Scientist: The target is the ferredoxin subunit of the benzene 1,2-dioxygenase system: MIEHPVKVAELSELEPGAAVVIPPEVSGHSGPIALFNTDGGFRAVEDLCTHLGASLAKSRVEGNEVDCWLHHGRFCLDTGKATKYPAREQLATFPVEVRGTAVWLLP

The starting antibody Fv, numbered sequentially along each chain, is: VH: QVQLVQSGAEVKKPGASVKVSCKAFGYTFTDASIHWVRQAPGQGLEWVGWILAFDGITNYAQKFQGRVTMTRDTSISTAYMELSRLRSDDTAVYYCARNILGKYGFDIWGQGTMVTVSS VL: DIQMTQSPSSVSASVGDRVTIACRASESVYKSLNWYQQRPGKAPQLLIYAASNLASGVPSRFSGSGSGTDFTLTINSLQPEDFATYYCQQIFDSPITFGGGTKLEIK

Predicted structure:
């Protein structure tokens, strides 16, 4: 469980369109979190695709959706909702904000 | 009884193609993906790719992109892997393996199909 | 590609022994790690999924542990049918990759 705001990236270190995996030991969450730098801002969701453990940070992003590299199911990055089969279960999402030059993950 | 049954051994010359079949029994074929994994004699396991039985979407390991085609026929619960432009280092046992969507790991494997490529 | 390194490559042991087999990933795969057993001349069989969960029908003498980059398969009180080759597999990032295998032989 994320109990306090935590710095997870510098703005200069995460290019537009890029993603990074935030480890559990950094976030305090029980699993890895994917942080995306999208055209609509930063988004954070659970990193592991909901049924097989494939990394979403390693997967292709189109607009506000991520396409799982293994099963080509899709999830909305704003809501975590599955938007294309075989994705079915919703991902947890995590609030983020920019503070100064850094991106922070919030409880 | 849940099982995957593969087609028989093949002997091919370099430059030829081979098509291996994998017929599913005892479960709803469209609930799963079929992965293909090969094993050269005396060697380890190498993932070739997979096909989603429901809609036929595929994902191939980059090493095989352009030489492998995976298909399926849902009316007979059968998946296929075709490998073209064969070379001697394609000699291996080729396995199909099931992954039930929403469950973990490859829980059912076919018996394997030996493909031998020699001049 | 995520490289999976198994050690040892082979081990000799006696019925009744306890054996541990290691698997190391070149980068974190979190818990997206499976173990398979392959008896000579047979297809692999799933033993352990998601690092530590026994597959259906697998005896309790098998156990898996680890997360991130370092994983262990343990076999307590070896039985004659356990003499086989064991493979770890990551499913975190494309392509799916296996370890090189650990052959367990009768001493």

Colleague: All structures and binding effects here are computed predictions, not laboratory measurements.

Scientist: With the starting design as our reference, what does heavy-chain L52F/light-chain F92G do?

Colleague: Heavy-chain L52 has no consistent contact. Light-chain F92 rests against target L48 and S55, and its backbone hydrogen-bonds to S55 and W69. The modelled interface deteriorates sharply, leaving no reliable pose. Glycine may cost both packing and backbone rigidity, but either substitution could be responsible.

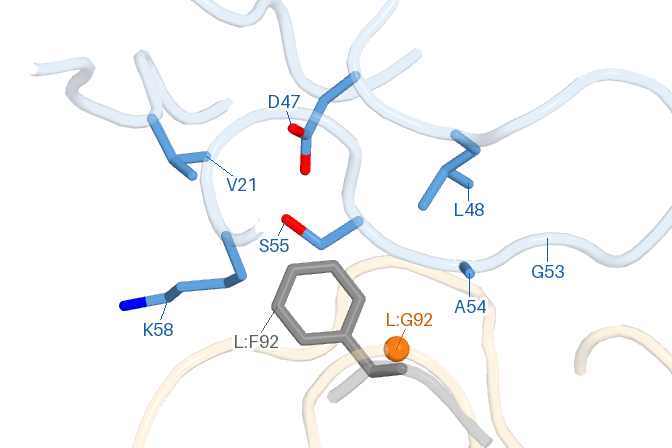
Light-chain F92G is shown near target L48 and S55, with the old side chain gray, the new one orange and target residues blue. These views use one predicted model apiece and draw its polar contacts as dashes; the text counts only contacts that most of the models share.

Scientist: And heavy-chain S33K/light-chain F92Y?

Colleague: Heavy-chain S33 lacks a steady partner, while F92 has the contacts just described. Again the modelled interface deteriorates severely, and the antibody cannot be placed confidently. A long, charged lysine may fit poorly, though this pair cannot establish that.

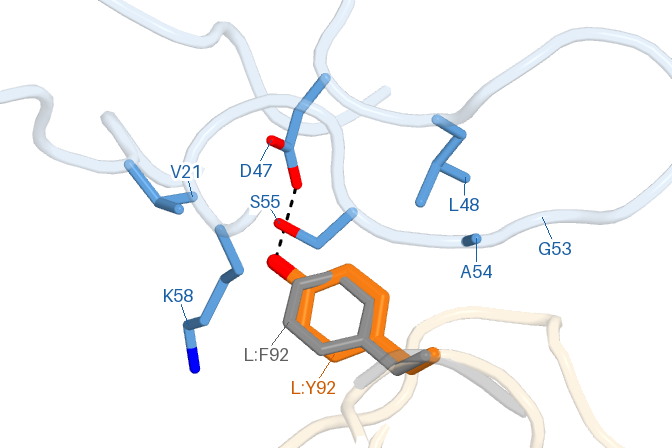
Light-chain F92Y appears beside target D47, L48 and S55.

Scientist: What about heavy-chain I57D?

Colleague: I57, in CDR-H2, lies against target H72. The modelled interface improves, making this variant the reference. Aspartate keeps the packing and adds a hydrogen bond to H72, suggesting that the histidine prefers a polar partner. Light-chain I91 also gains contact with target G53.

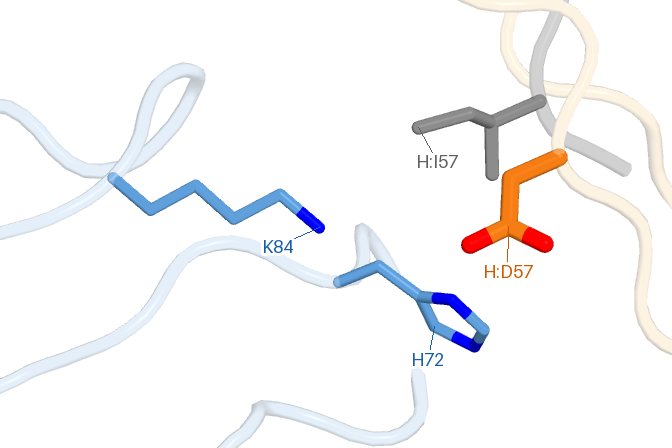
Heavy-chain I57D is drawn with target H72 and K84.

Scientist: How does heavy-chain F54I/light-chain Y30I fare?

Colleague: Heavy-chain F54 grazes target Y85, and light-chain Y30, in CDR-L1, covers target V21, P24 and P32. The modelled interface deteriorates greatly, with no dependable pose. Two aromatic rings disappear together, so their contributions cannot be separated.

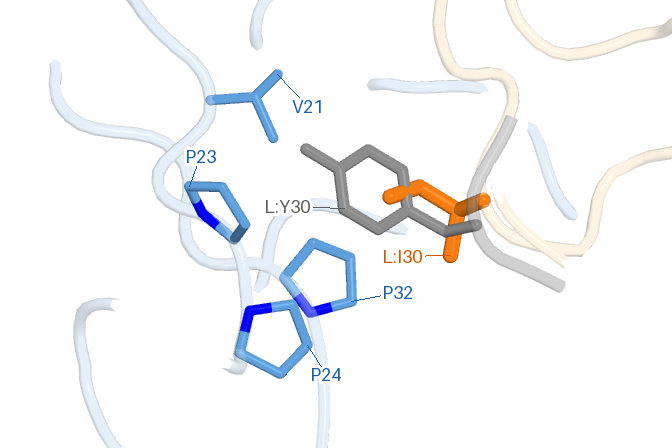
Light-chain Y30I appears with target V21, P24 and P32.

Scientist: And light-chain Y30Q alone?

Colleague: This replaces the ring on that same valine and proline patch. The modelled interface deteriorates drastically, and placement becomes uncertain. Flexible, polar glutamine probably makes a poor cover for a nonpolar surface.

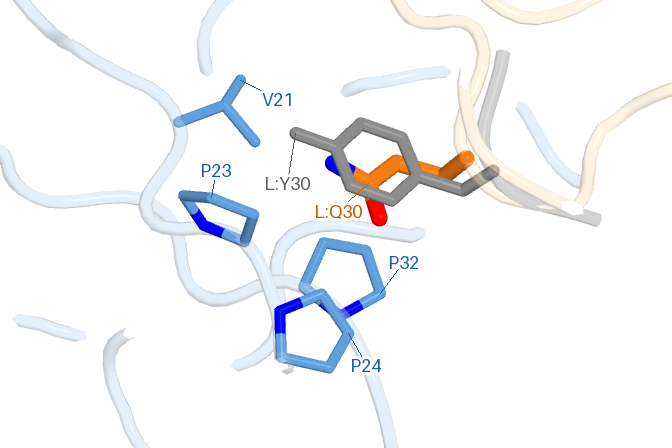
Light-chain Y30Q is shown beside target V21, P24 and P32.

Scientist: What follows from heavy-chain L52V/light-chain I91Q?

Colleague: In this reference, heavy-chain L52 brushes target H71, and light-chain I91 meets target G53. There is a large deterioration in the modelled interface, without a credible pose. Burying glutamine's amide could be costly, as could shortening the leucine.

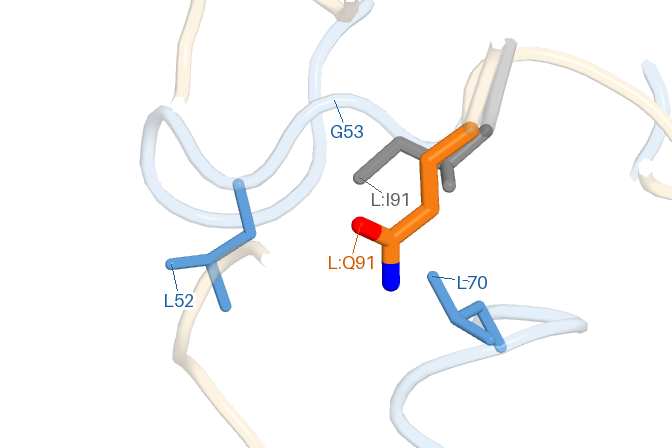
Light-chain I91Q is drawn among target L52, G53 and L70.

Scientist: What about heavy-chain D31T/light-chain S32G?

Colleague: Heavy-chain D31 hydrogen-bonds to target Y85. Light-chain S32 sits against target G53 and bonds to its backbone. The modelled interface deteriorates. Both replacements only skim those partners, and light-chain I91 loses its G53 contact. The missing hydrogen bonds plausibly explain the decline.

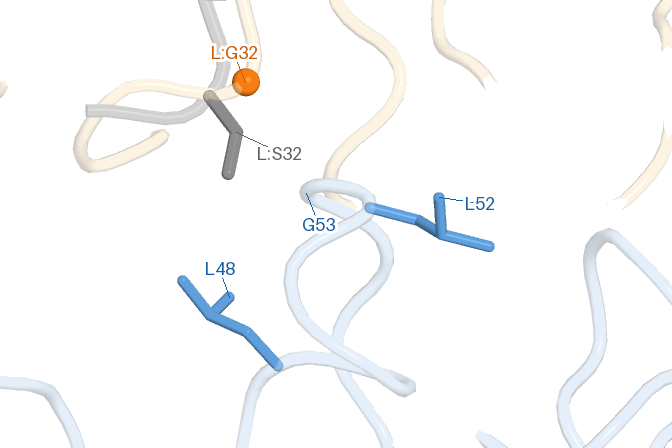
Light-chain S32G appears near target L48, L52 and G53.

Scientist: How does light-chain Y30M compare?

Colleague: The tyrosine's partners are still target V21, P24 and P32. With methionine, the modelled interface deteriorates steeply and no convincing pose emerges. Hydrophobicity alone seems insufficient, so the ring's flat shape may matter.

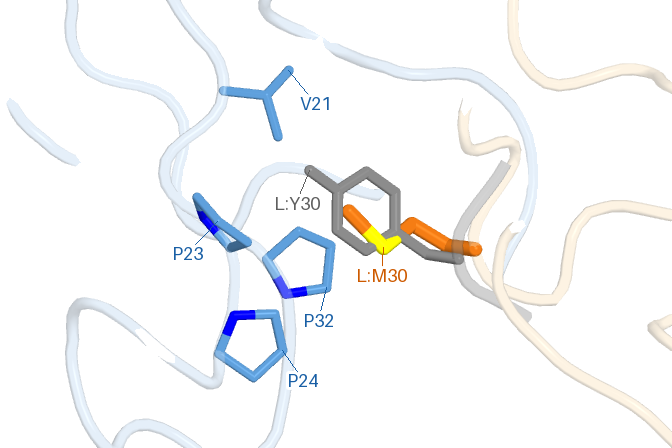
Light-chain Y30M is shown with target V21, P24 and P32.

Scientist: And heavy-chain L52R/light-chain S32F?

Colleague: Heavy-chain L52 lightly contacts target H71, while light-chain S32 bonds to the backbone of target G53. The modelled interface deteriorates badly, leaving the pose unresolved. Phenylalanine cannot make serine's side-chain bond and may crowd the site, while arginine adds bulk and charge. Either could contribute.

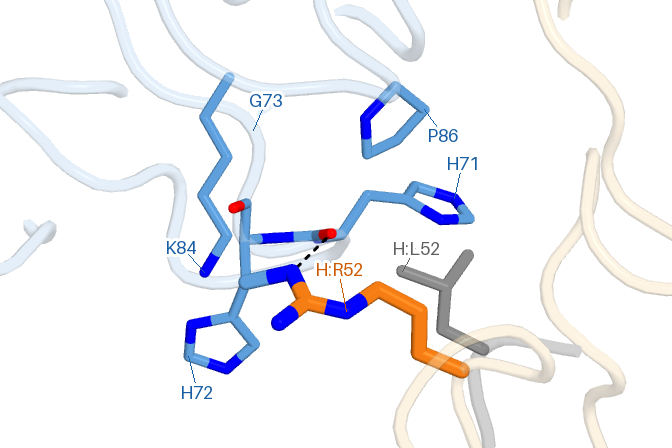
Heavy-chain L52R appears near target H71, H72 and P86.

Scientist: What happens with heavy-chain H35W/light-chain Y30L?

Colleague: Heavy-chain H35 just reaches target L70, and light-chain Y30 covers the valine and proline patch. Here the modelled interface deteriorates sharply, with no trustworthy placement. That fits a need for a ring at light-chain position 30, although the bulky tryptophan may also interfere.

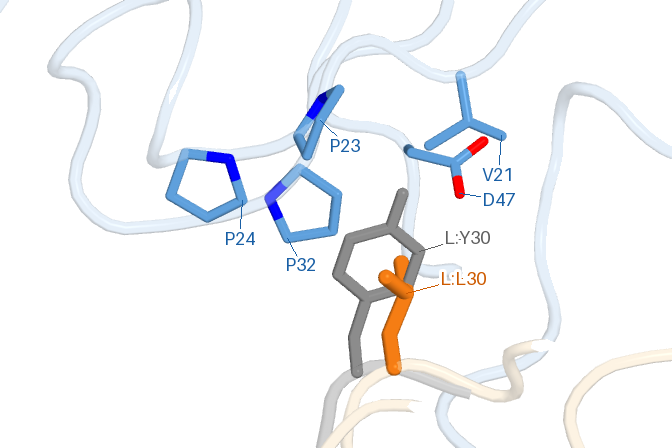
Light-chain Y30L is drawn beside target V21, P24 and P32.

Scientist: And heavy-chain H35N by itself?

Colleague: H35, in CDR-H1, has only that marginal contact with target L70. The modelled interface deteriorates. Asparagine finds no stable partner, and light-chain I91 loses contact with target G53. The histidine may help support the surrounding loops.

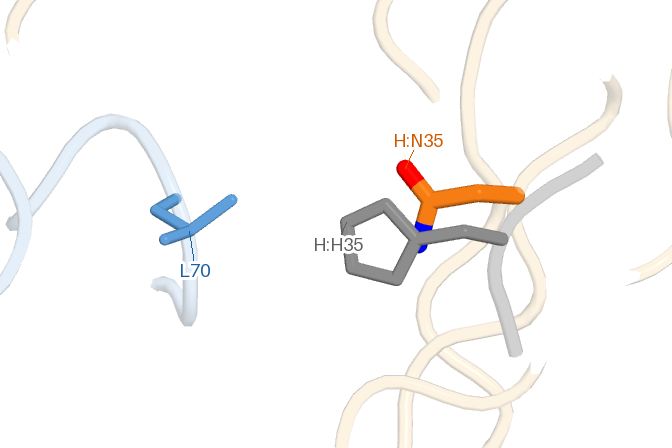
Heavy-chain H35N is shown with target L70.

Scientist: What does light-chain S94G do?

Colleague: S94, in CDR-L3, leans on target W69. The modelled interface is essentially unchanged, so the reference keeps serine. Glycine scarcely reaches W69, suggesting that this side-chain contact contributes little.

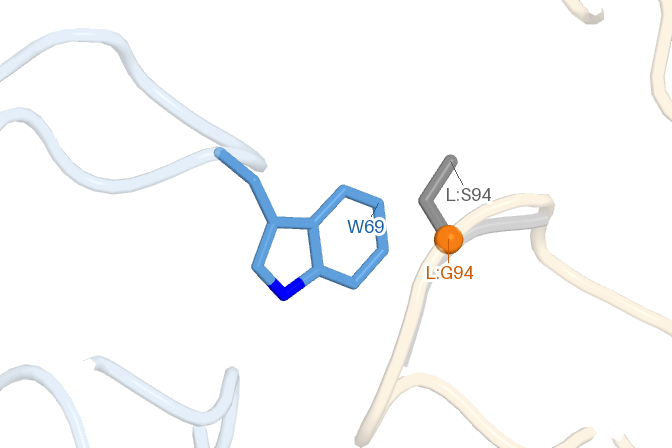
Light-chain S94G appears beside target W69.

Scientist: How about heavy-chain L101F/light-chain I91Y?

Colleague: Heavy-chain L101 contacts target P86, and light-chain I91 contacts target G53. This pair makes the modelled interface deteriorate. The phenylalanine spreads across target H51, H71, Y85 and P86, and the tyrosine retains G53, but light-chain S32 loses its packing there. Extra bulk may disturb the neighboring fit despite the broader contact.

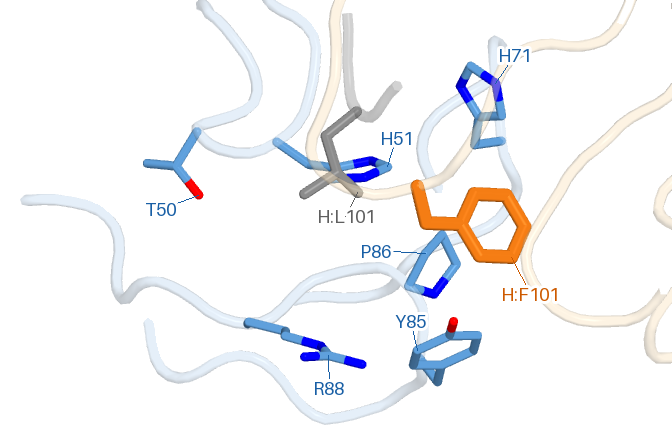
Heavy-chain L101F is drawn among target H51, H71, Y85 and P86.

Scientist: And heavy-chain Y104Q/light-chain F92Y?

Colleague: Heavy-chain Y104 has no persistent contact in this reference. Light-chain F92 lies on target L48 and S55, with backbone bonds to S55 and W69. The modelled interface improves, and both substitutions enter the reference. Glutamine settles against target L52 and G53, while light-chain I91 loses G53. The new tyrosine keeps phenylalanine's contacts, packs against target D47 and adds hydrogen bonds to D47 and S55. Its hydroxyl appears to suit this polar edge, though either substitution could drive the gain. Since F92Y is tolerated here, heavy-chain S33K looks the likelier problem in the earlier pairing.

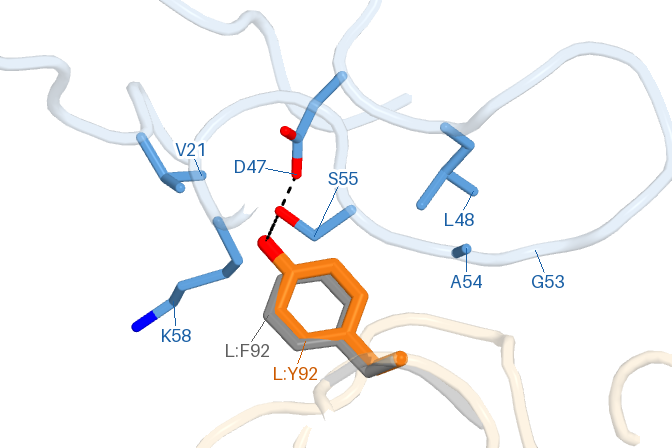
Light-chain F92Y is shown with target D47, L48 and S55.

Scientist: What about heavy-chain I100L/light-chain Y30F?

Colleague: Heavy-chain I100 grazes target L52, and light-chain Y30 covers target V21, P24 and P32. The modelled interface improves, giving a new reference. Leucine still only brushes target L52, whereas phenylalanine keeps the patch and adds target P23. A ring without a hydroxyl may suit this nonpolar surface better, but its effect is not isolated.

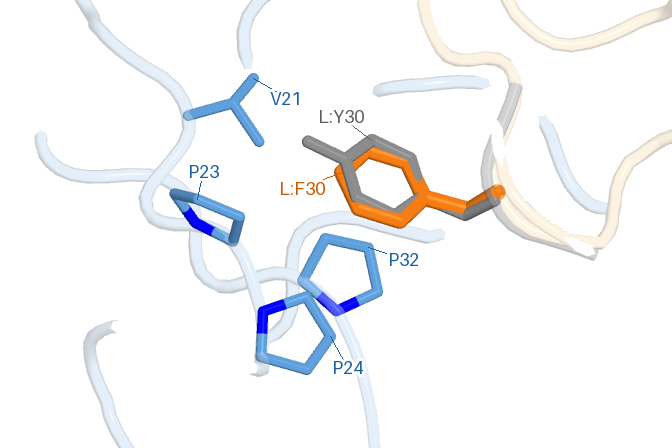
Light-chain Y30F appears with target V21, P23, P24 and P32.

Scientist: How does heavy-chain N59I/N99Y fare?

Colleague: N59 hydrogen-bonds to the backbone of target W69, and N99 skims target L70. The modelled interface deteriorates greatly. Isoleucine contacts target W69 and H72, while tyrosine meets target L70 and bonds to the backbone of target L52. However, N59's bond disappears, as does the one from heavy-chain D57 to target H72. Those losses may outweigh the new contacts.

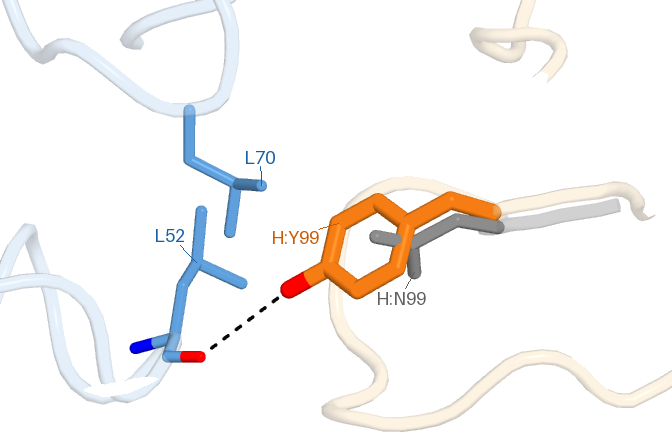
Heavy-chain N99Y is drawn near target L52 and L70.

Scientist: Which variant ranks best overall?

Colleague: The one carrying heavy-chain I57D/I100L/Y104Q and light-chain Y30F/F92Y. Its modelled interface improves greatly over the start and is predicted with confidence. Its sequence is: VH: QVQLVQSGAEVKKPGASVKVSCKAFGYTFTDASIHWVRQAPGQGLEWVGWILAFDGDTNYAQKFQGRVTMTRDTSISTAYMELSRLRSDDTAVYYCARNLLGKQGFDIWGQGTMVTVSS VL: DIQMTQSPSSVSASVGDRVTIACRASESVFKSLNWYQQRPGKAPQLLIYAASNLASGVPSRFSGSGSGTDFTLTINSLQPEDFATYYCQQIYDSPITFGGGTKLEIK

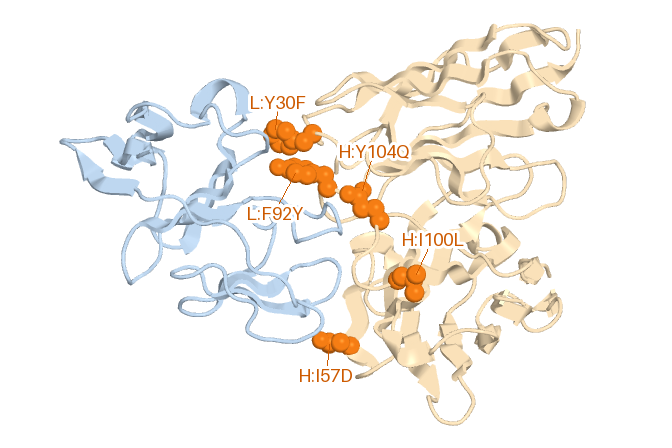
The whole final complex shows the target in pale blue and the binder in pale orange, with side chains that differ from the start as orange spheres.

Scientist: So what does this target want from a binder?

Colleague: On the light chain, the predictions favor an aromatic ring at 30 against the target's valine and proline patch, a small hydrogen-bonding residue at 32 beside target G53, and tyrosine at 92 reaching target D47 and S55. Light-chain E27 supplies a salt bridge to target K58, though no variant tests it.

On the heavy chain, they favor polar partners, D57 for target H72 and N59 for the backbone of target W69, with Q104 against target L52. Heavy-chain W50 covers target L70 through H72, while hydrophobic heavy-chain L52, F54 and L101 gather around target Y85 and P86.

They disfavor nonaromatic residues at light-chain 30 and replacing heavy-chain H35. Paired substitutions also caution against glycine at light-chain 32 or 92, extra bulk near target G53, and trading hydrogen bonds for more packing.